A binder for this bacterial VOC domain-containing protein faced a surface of β-strands and loops in which hydrophobic side chains lay among polar and charged ones. It had to cover the greasy parts while replacing the hydrogen bonds that the polar groups would otherwise make with water.

Target sequence: MIDHITLHVSNAERSIAFYTKALSPLGYIPKAHHEPTIGFGVDDGTPRSDFYISPMDDPAQQPIPTHIAFRATNEQAVRDFYEAAITAGGMDNGRPGPRAYHSGYYAAFVLDPDGNNIEAVTDWSHTSQS

Starting minibinder, 87 residues: DRSRRFEAILRVDKDDRLTELRLTDYRNGLQIHMSLDDPNHPYGTPPPGSVTAKLSPDGLTLTLEDSTGNRIEIHFRPEDPVELRRQ

Modelled complex:
């Protein structure tokens, strides 16, 4: 099980602004502030963060493009993520819709400011969370 | 069918270059799915062989690094260890 991920970005202020807006429909807020690192987590009344943004050691270099998926509670949250991410300056990489990967898979894909492929997804397994 | 579980696939070649990474967490509120080398979304994934992978001795920290020193750190909970498979 993943405890947390740290993503190294070329411009921390730009990426923080992007993810604050894009992840809001998924229930994420900025929670941990350990300058220069910022942590995001679900707004659940705890200090727990599972997605961290940190600046690269050399801001002139390009970060590794990476595919990260965030699980959404339902299809509407997937659509809301896509709209928020595009509005925040993200780049379309797959409009909200069903995918043939496996049962009930509904997802959207947006490129973040560094070209990382960011996905929001709901599928069969979401209905088993209680 | 991988219903209702944590799935982790981590493969490296003989030089510790990453050849496959898929991490899917189906079981909790931490809902981060990371996939490298995704043929359905070729934008936003690194080329094969461009990234080295190192797993900490306790199996709980995965570091992905390119030739320029840029890195990604992934931390795992102790109850769900990750397996490193060499080719």
């Amino acid at each position: 099980m993943i405890d947390h991920i740290t993503l190294h970005v070329s411009n921390a202020e730009r990426s923080i602004a992007f993810y604050t807006k894009a992840l809001s429909p998924l229930g994420y807020i900025p929670k941990a502030h350990h300058e220069p690192t910022i942590g995001f987590g679900v707004d659940d009344g705890t200090p727990r963060s599972d997605f961290y943004i940190s600046p690269m050691d050399d801001p002139a270099q390009q970060p590794i493009p990476t595919h990260i998926a965030f699980r959404a509670t339902n299809e509407q949250a997937v659509r809301d993520f896509y709209e928020a991410a595009i509005t925040a300056g993200g780049m379309d990489n797959g409009r909200p819709g069903p995918r043939a990967y496996h049962s009930g898979y509904y997802a959207a894909f947006v490129l973040d400011p560094d070209g990382n492929n960011i996905e929001a997804v709901t599928d069969w397994s979401h209905t088993s969370q209680s | 069918d991988r219903s209702r579980r944590f799935e982790a696939i981590l493969r490296v070649d003989k030089d510790d270059r990453l050849t496959e990474l898929r991490l899917t967490d189906y079981r909790n509120g931490l809902q981060i799915h990371m996939s490298l080398d995704d043929p359905n979304h070729p934008y936003g994934t690194p080329p094969p062989g461009s990234v080295t992978a190192k797993l900490s001795p306790d199996g709980l920290t995965l570091t992905l690094e390119d030739s320029t020193g840029n890195r990604i750190e992934i931390h795992f909970r102790p109850e769900d260890p990750v397996e490193l498979r060499r080719q």

Nothing was tested at the bench, so all structures and changes in binding described here are computed predictions. Every mutation was in the binder, and each variant was compared with the parent sequence, meaning the best design up to that point.

Leu30Ala was predicted to impair binding. Leu30, in the binder's third strand, had rested against target Asp50, and with alanine there the complex could no longer be modelled reliably. A methyl group may have been too small to fill the space that leucine occupied.

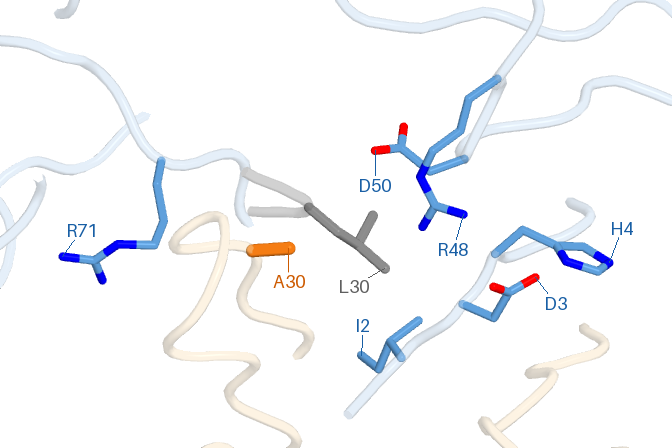
Leu30Ala (old side chain gray, new one orange) is overlaid on the parent's pose, with target residues including Ile2, Arg48 and Asp50 in blue. Here and below, any dashes link polar atoms that lie close in one sampled model; only those that persist from model to model count as bonds in the text.

Asp38Asn lowered predicted affinity and left the binding mode uncertain. This binder loop residue had no consistent contact with the target, so the contacts did not explain why removing its charge mattered.

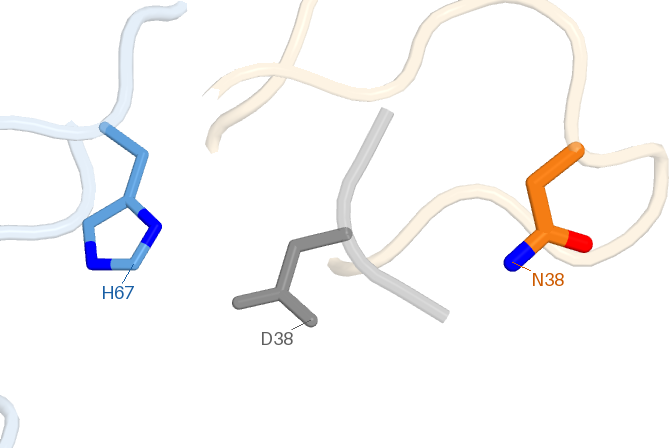
Asp38Asn is overlaid on the parent's pose near target His67.

With Arg27Val, predicted affinity rose sharply. Both the arginine and the valine lay against target Met1 from a binder loop, so the contacts alone did not account for the gain. A compact hydrophobic group may have suited the methionine better than a long, flexible cation. This variant became the parent sequence.

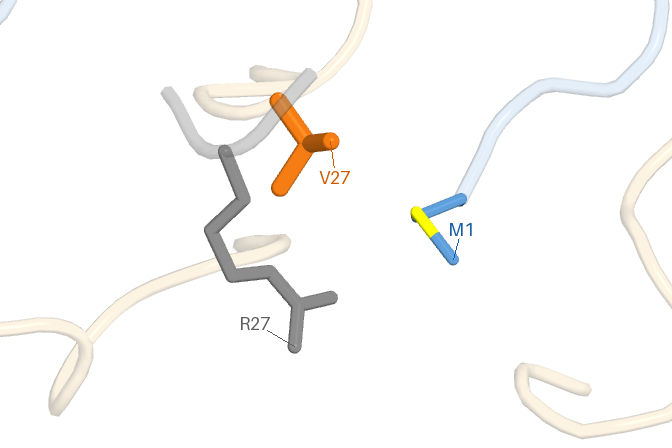
Arg27Val is shown beside target Met1.

Gln31Leu, Arg71Lys and Glu79Ile together were predicted to be strongly deleterious, and no dependable pose emerged. In the parent, binder Gln31 had paired its backbone with target Ala69 and touched target Arg71. The binder's own Arg71, in its sixth strand, had paired with target His8 and touched Pro63, while binder Glu79 only grazed target Met1. The loss could not be assigned to any one mutation.

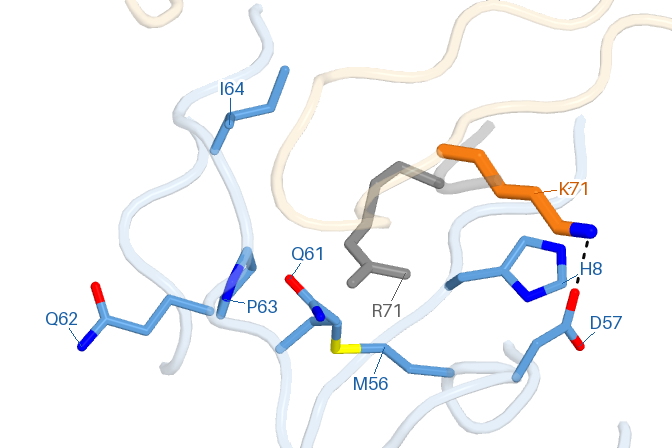
Arg71Lys is shown with target residues including His8, Asp57 and Pro63.

Thr45Ile was predicted to impair binding severely. The binder's loop threonine had only brushed target Pro65, and isoleucine found no lasting partner. Elsewhere, binder Asn70 gained contact with target Pro63, but binder Ile74 lost target Ile5. Replacing the hydroxyl with extra hydrocarbon may have altered the loop and shifted the binder's seating.

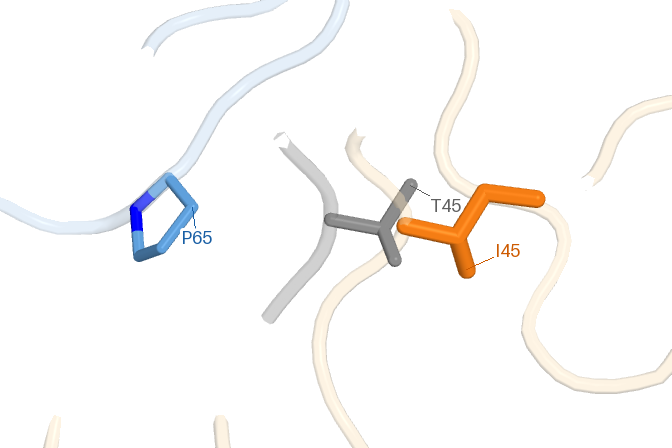
Thr45Ile is shown next to target Pro65.

The combination of Leu30Asp, Asn40Met and Asp80His caused a steep fall in predicted affinity, with no trustworthy placement of the binder. Leu30 had contacted target Ile5, Asp50 and Phe70, so aspartate would plausibly have put a charge among hydrophobic groups and beside another acid. Binder Asp80 had also hydrogen-bonded to the backbone of target Met1, whereas binder Asn40 had scarcely reached target Tyr101.

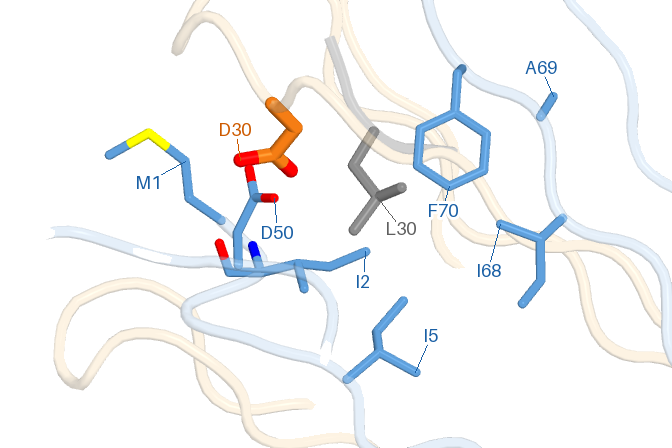
Leu30Asp is overlaid on the parent's pose among target residues including Ile5, Asp50 and Phe70.

Gln31Glu, Tyr43His and Asp66Asn were jointly predicted to improve binding greatly. Binder Glu31 kept the backbone bond to target Ala69 and formed a salt bridge with target Arg71. In the binder's fifth strand, Asn66 hydrogen-bonded to the backbone of target Gln62 and Pro63 rather than Ile64, a plausible result of an amide that can donate to carbonyls. Binder His43 remained as peripheral as the tyrosine had been. Binder Thr68 gained hydrogen bonds to target Gln61 and Gln62, while binder Asn28 lost one to target Ile2. Their separate contributions were unresolved, and all three mutations entered the parent sequence.

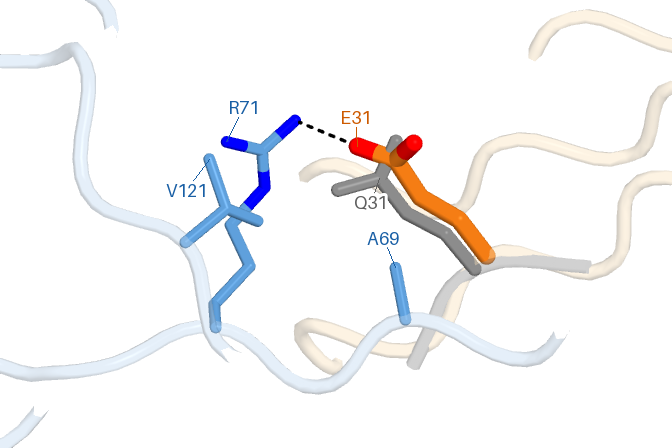
Gln31Glu is shown with target Ala69, Arg71 and Val121.

For Phe6Trp, Met34Leu and Glu65Leu, predicted affinity fell steeply. In the binder's first strand, tryptophan kept contact with target Met1 but lost Ile2, perhaps because the larger ring fitted poorly. Binder Leu34 still met target Thr66, and binder position 65 remained at the fringe of target Ile64. The backbone bond from binder Thr68 to target Gln61 also disappeared.

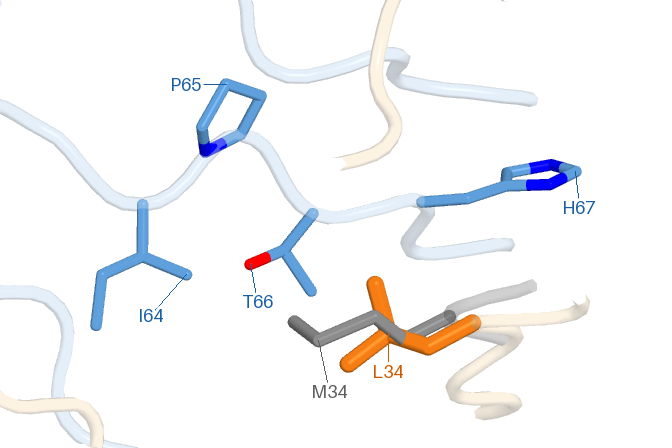
Met34Leu is shown beside target Ile64, Pro65, Thr66 and His67.

Glu73Pro was predicted to be neutral. Proline usually disrupts strands because it lacks a backbone NH, yet this sixth-strand residue kept a backbone bond with target Thr6, presumably through its carbonyl. It retained contact with target His8 and also leaned on Thr6. Binder Asn28 regained its bond to target Ile2, while binder Ile72 lost target Thr66. The parent sequence kept glutamate.

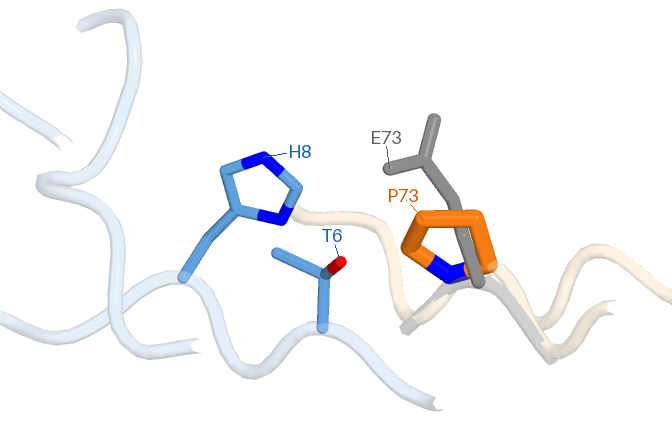
Glu73Pro is shown against target Thr6 and His8.

Arg2Ser, Asp25Val and His75Val were predicted to impair binding greatly. Binder position 2 had no regular partner either way, and binder Val75 preserved the backbone pairing with target Asp3 and His4. Binder Val25 still touched target Met1 and Ile2 but could not make aspartate's hydrogen bond to the Ile2 backbone. That bond may have organized the region, since binder Phe6 lost target Ile2, binder Val27 lost target Met1, and binder Gly29 no longer paired with target Arg71. New contacts from binder His33 and Ile74 evidently did not compensate.

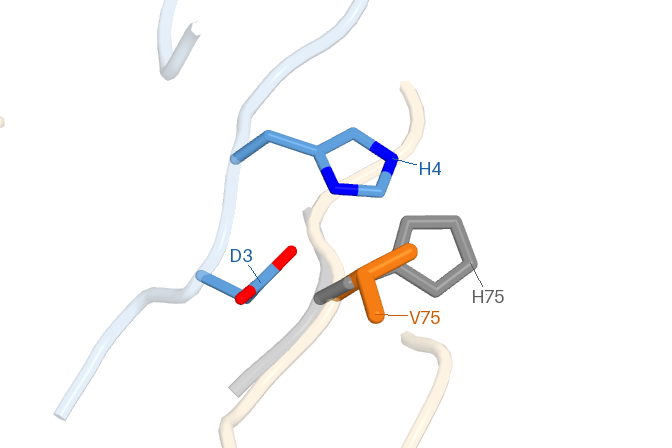
His75Val is shown alongside target Asp3 and His4.

A variant carrying Phe6Ile, Pro46Met and Asn70Ser was predicted to be highly deleterious, and its pose was unresolved. Binder Phe6 had covered target Met1 and Ile2, and binder Pro46 had rested on target Pro65. Binder Asn70, in the sixth strand, had hydrogen-bonded to the backbone of target His8 and Gln62, a span that serine may have been too short to bridge.

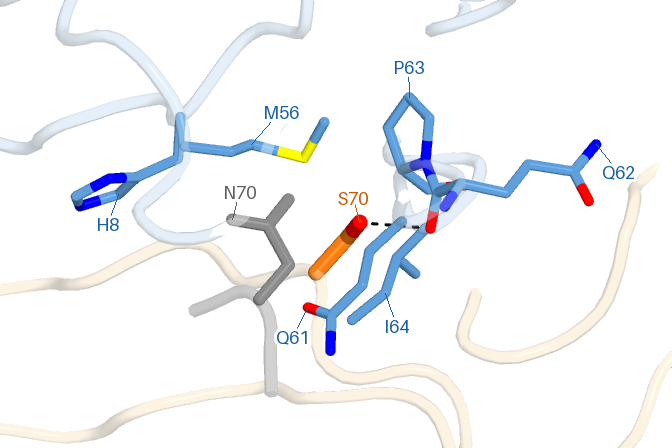
Asn70Ser is shown with target residues including His8, Met56, Gln61 and Gln62.

Under Arg2Lys, Leu30His and Met34Asp, predicted affinity dropped sharply and the binder had no well-defined position. Binder Arg2 had no stable partner, but the other mutations put polar groups in the third strand, where Leu30 had met target Phe70 and Met34 had met target Thr66. Burying either would probably have been costly.

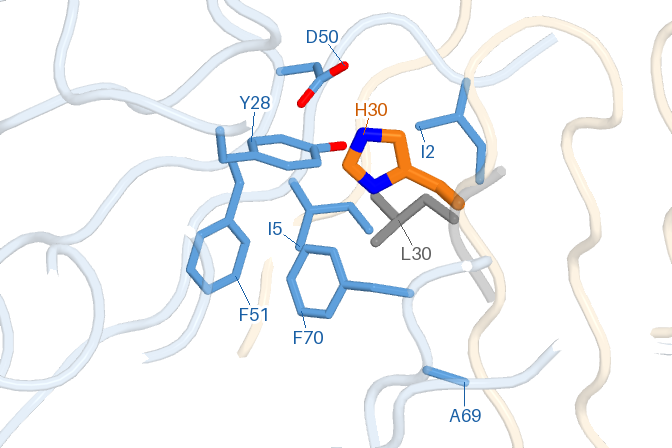
Leu30His is overlaid on the parent's pose near target residues including Ile5, Asp50 and Phe70.

Ile32Gln, Asn40Pro and Asn70Glu were predicted to impair binding severely, leaving no credible model of the complex. Binder Ile32, in the third strand, had sat against target Ile2 and Ile5, poor partners for an amide, and binder Asn40 had touched target Tyr101. At binder position 70, glutamate could not donate hydrogen bonds to the target backbone as asparagine could. Any of these might have been responsible.

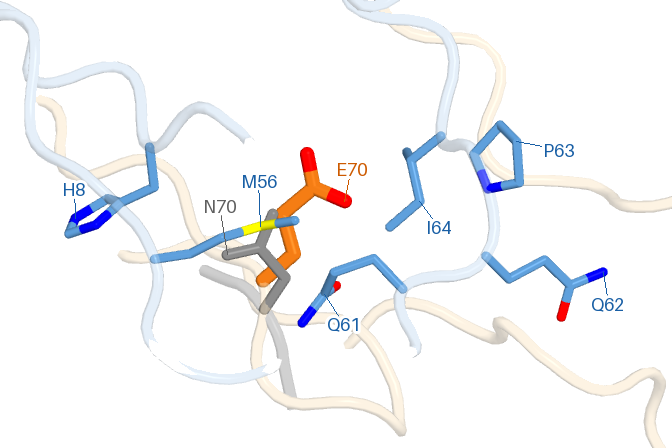
Asn70Glu is shown with target residues including His8, Gln62 and Pro63.

Glu31Ile, Asn66Gln and Glu73Phe lowered predicted affinity. Binder Ile31 kept the pairing with target Ala69 but gave up the salt bridge to target Arg71. The longer binder Gln66 still touched target Ile64 but lost the bonds to Gln62 and Pro63, and nearby binder Thr68, Gly69 and Asn70 also shed interactions. Binder Phe73 behaved much as proline had, so the lost polar contacts seemed the likelier cause.

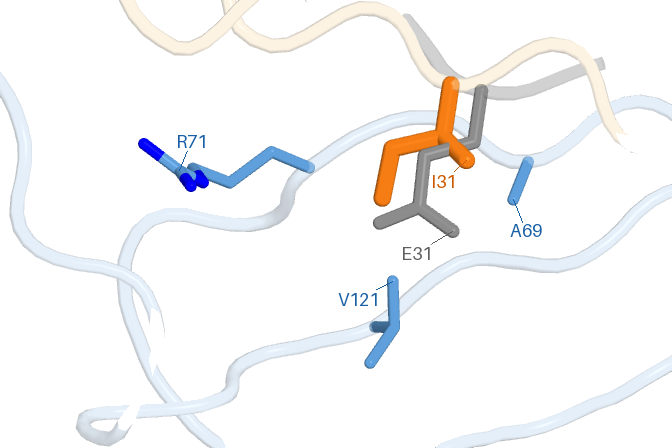
Glu31Ile is shown with target Ala69, Arg71 and Val121.

Leu30Ile, Pro48Phe and Glu65Thr were predicted to be beneficial as a set. Where leucine had touched only target Phe70 in this parent, binder Ile30 also reached target Ile5 and Ile68, and its β-branched shape is well suited to a strand. In a binder loop, Phe48 met target Pro65, a contact that Pro48 had lacked, while binder position 65 stayed marginal. Binder Ile32 and Pro46 gained target Thr66, and the backbone of binder Gly44 bonded to target Asn117. Broader hydrophobic contact probably helped, and all three mutations were carried into the parent sequence.

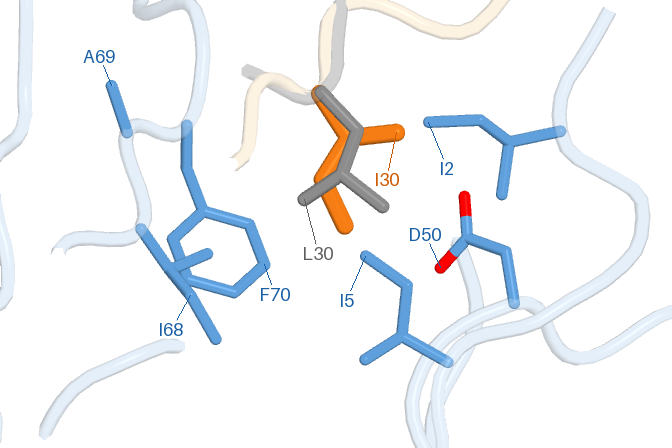
Leu30Ile is shown among target residues including Ile5, Ile68 and Phe70.

When Arg5Ser was combined with the reversions Phe48Pro and Thr65Glu, predicted affinity fell. Binder Ser5 lost arginine's contact with target Met1, and binder positions 46 and 48 both lost target Pro65. The recently gained contacts of binder Ile32 and Gly44 went too. This was consistent with Phe48 steadying its loop, though the accompanying mutations prevented a firm attribution.

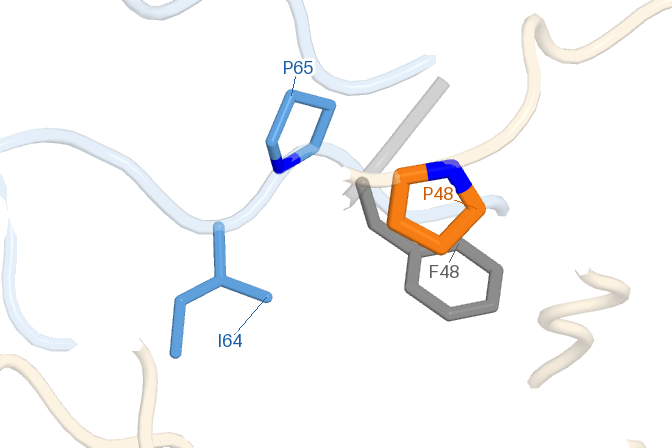
Phe48Pro is shown beside target Ile64 and Pro65.

Ile30Ala, Thr68Glu and Glu79Asn were predicted to be strongly deleterious. Binder Ala30 lost target Ile5, Ile68 and Phe70 and only skimmed Ile2 and Ala69. Binder Glu68 kept the loop's hydrogen bonds to target Gln61 and Gln62 but fitted less closely against Gln61, and binder position 79 lost its faint contact with target Met1. Binder Ile32, Pro46 and Asn66 also lost interactions. Given the earlier result with alanine alone, position 30 was the leading suspect.

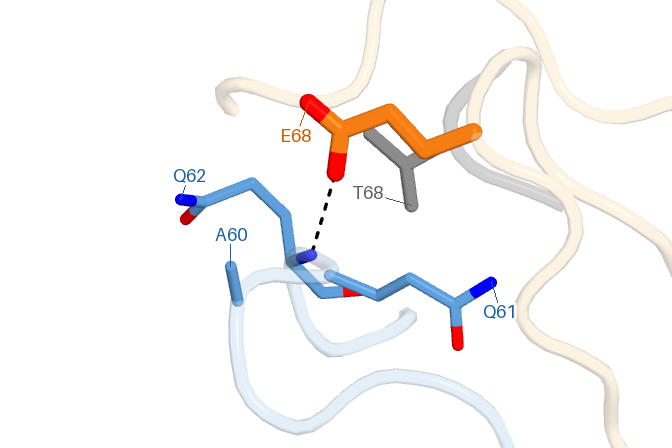
Thr68Glu is shown with target Ala60, Gln61 and Gln62.

Pro42Ile produced a large fall in predicted affinity, and the binder could not be placed with certainty. Binder Pro42 had lain against target Tyr101. Isoleucine is also hydrophobic, so what mattered was probably proline's ring, which both restrains a loop and stacks well on aromatic side chains.

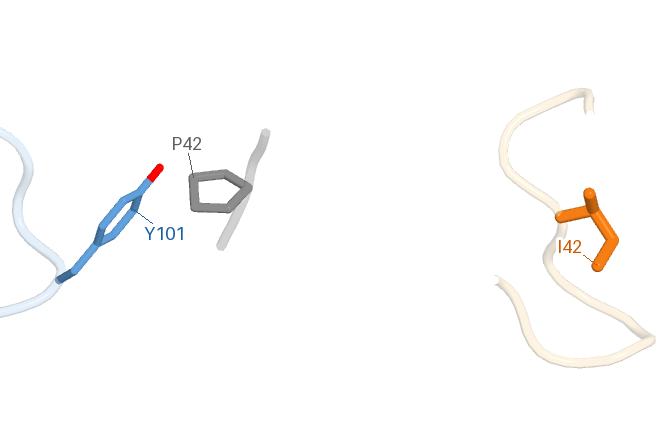
Pro42Ile is overlaid on the parent's pose next to target Tyr101.

The best design overall carried Arg27Val, Leu30Ile, Gln31Glu, Tyr43His, Pro48Phe, Glu65Thr and Asp66Asn. It was predicted to bind far better than the starting design, with a confidently modelled interface.

Final sequence: DRSRRFEAILRVDKDDRLTELRLTDYVNGIEIHMSLDDPNHPHGTPPFGSVTAKLSPDGLTLTLTNSTGNRIEIHFRPEDPVELRRQ

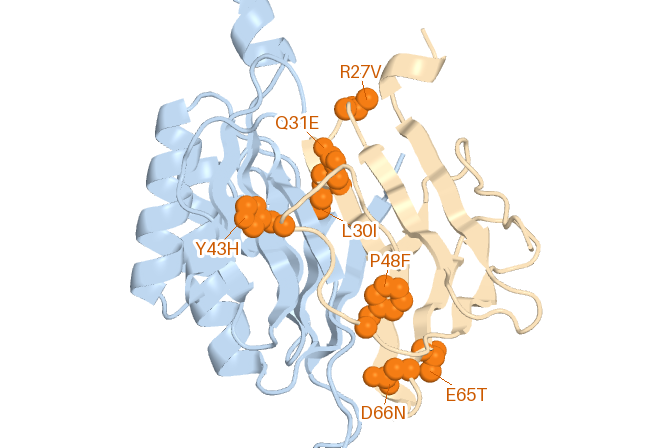
The final complex is shown with the target in pale blue, the binder in pale orange and the side chains that differ from the start as orange spheres.

The predictions favored a binder that paired backbone with the target along two strands: binder residues 29, 31 and 33 with target Arg71, Ala69 and His67, and binder residues 73 and 75 with target Thr6, His4 and Asp3. Bulky aliphatic side chains at binder positions 30 and 32 covered target Ile5, Ile68 and Phe70, supported by binder Ile72 and Ile74. Around target Met1 and Ile2, the preferred binder residues were valine at 27, phenylalanine at 6 and a hydrogen-bonding aspartate at 25.

The target's loop from Gln61 to Pro65 appeared to want asparagine amides at binder positions 66 and 70 and an aromatic ring at 48. Glutamate at binder position 31 was also favored, although its salt bridge was absent from the final model. These preferences, like those at 6, 25 and 32, rested on combined mutations. The predictions argued against small or polar residues at binder position 30, and against assuming that loops were free to change: replacing binder Asp38, Pro42 or Thr45 was each predicted to impair binding, despite little or no direct contact with the target.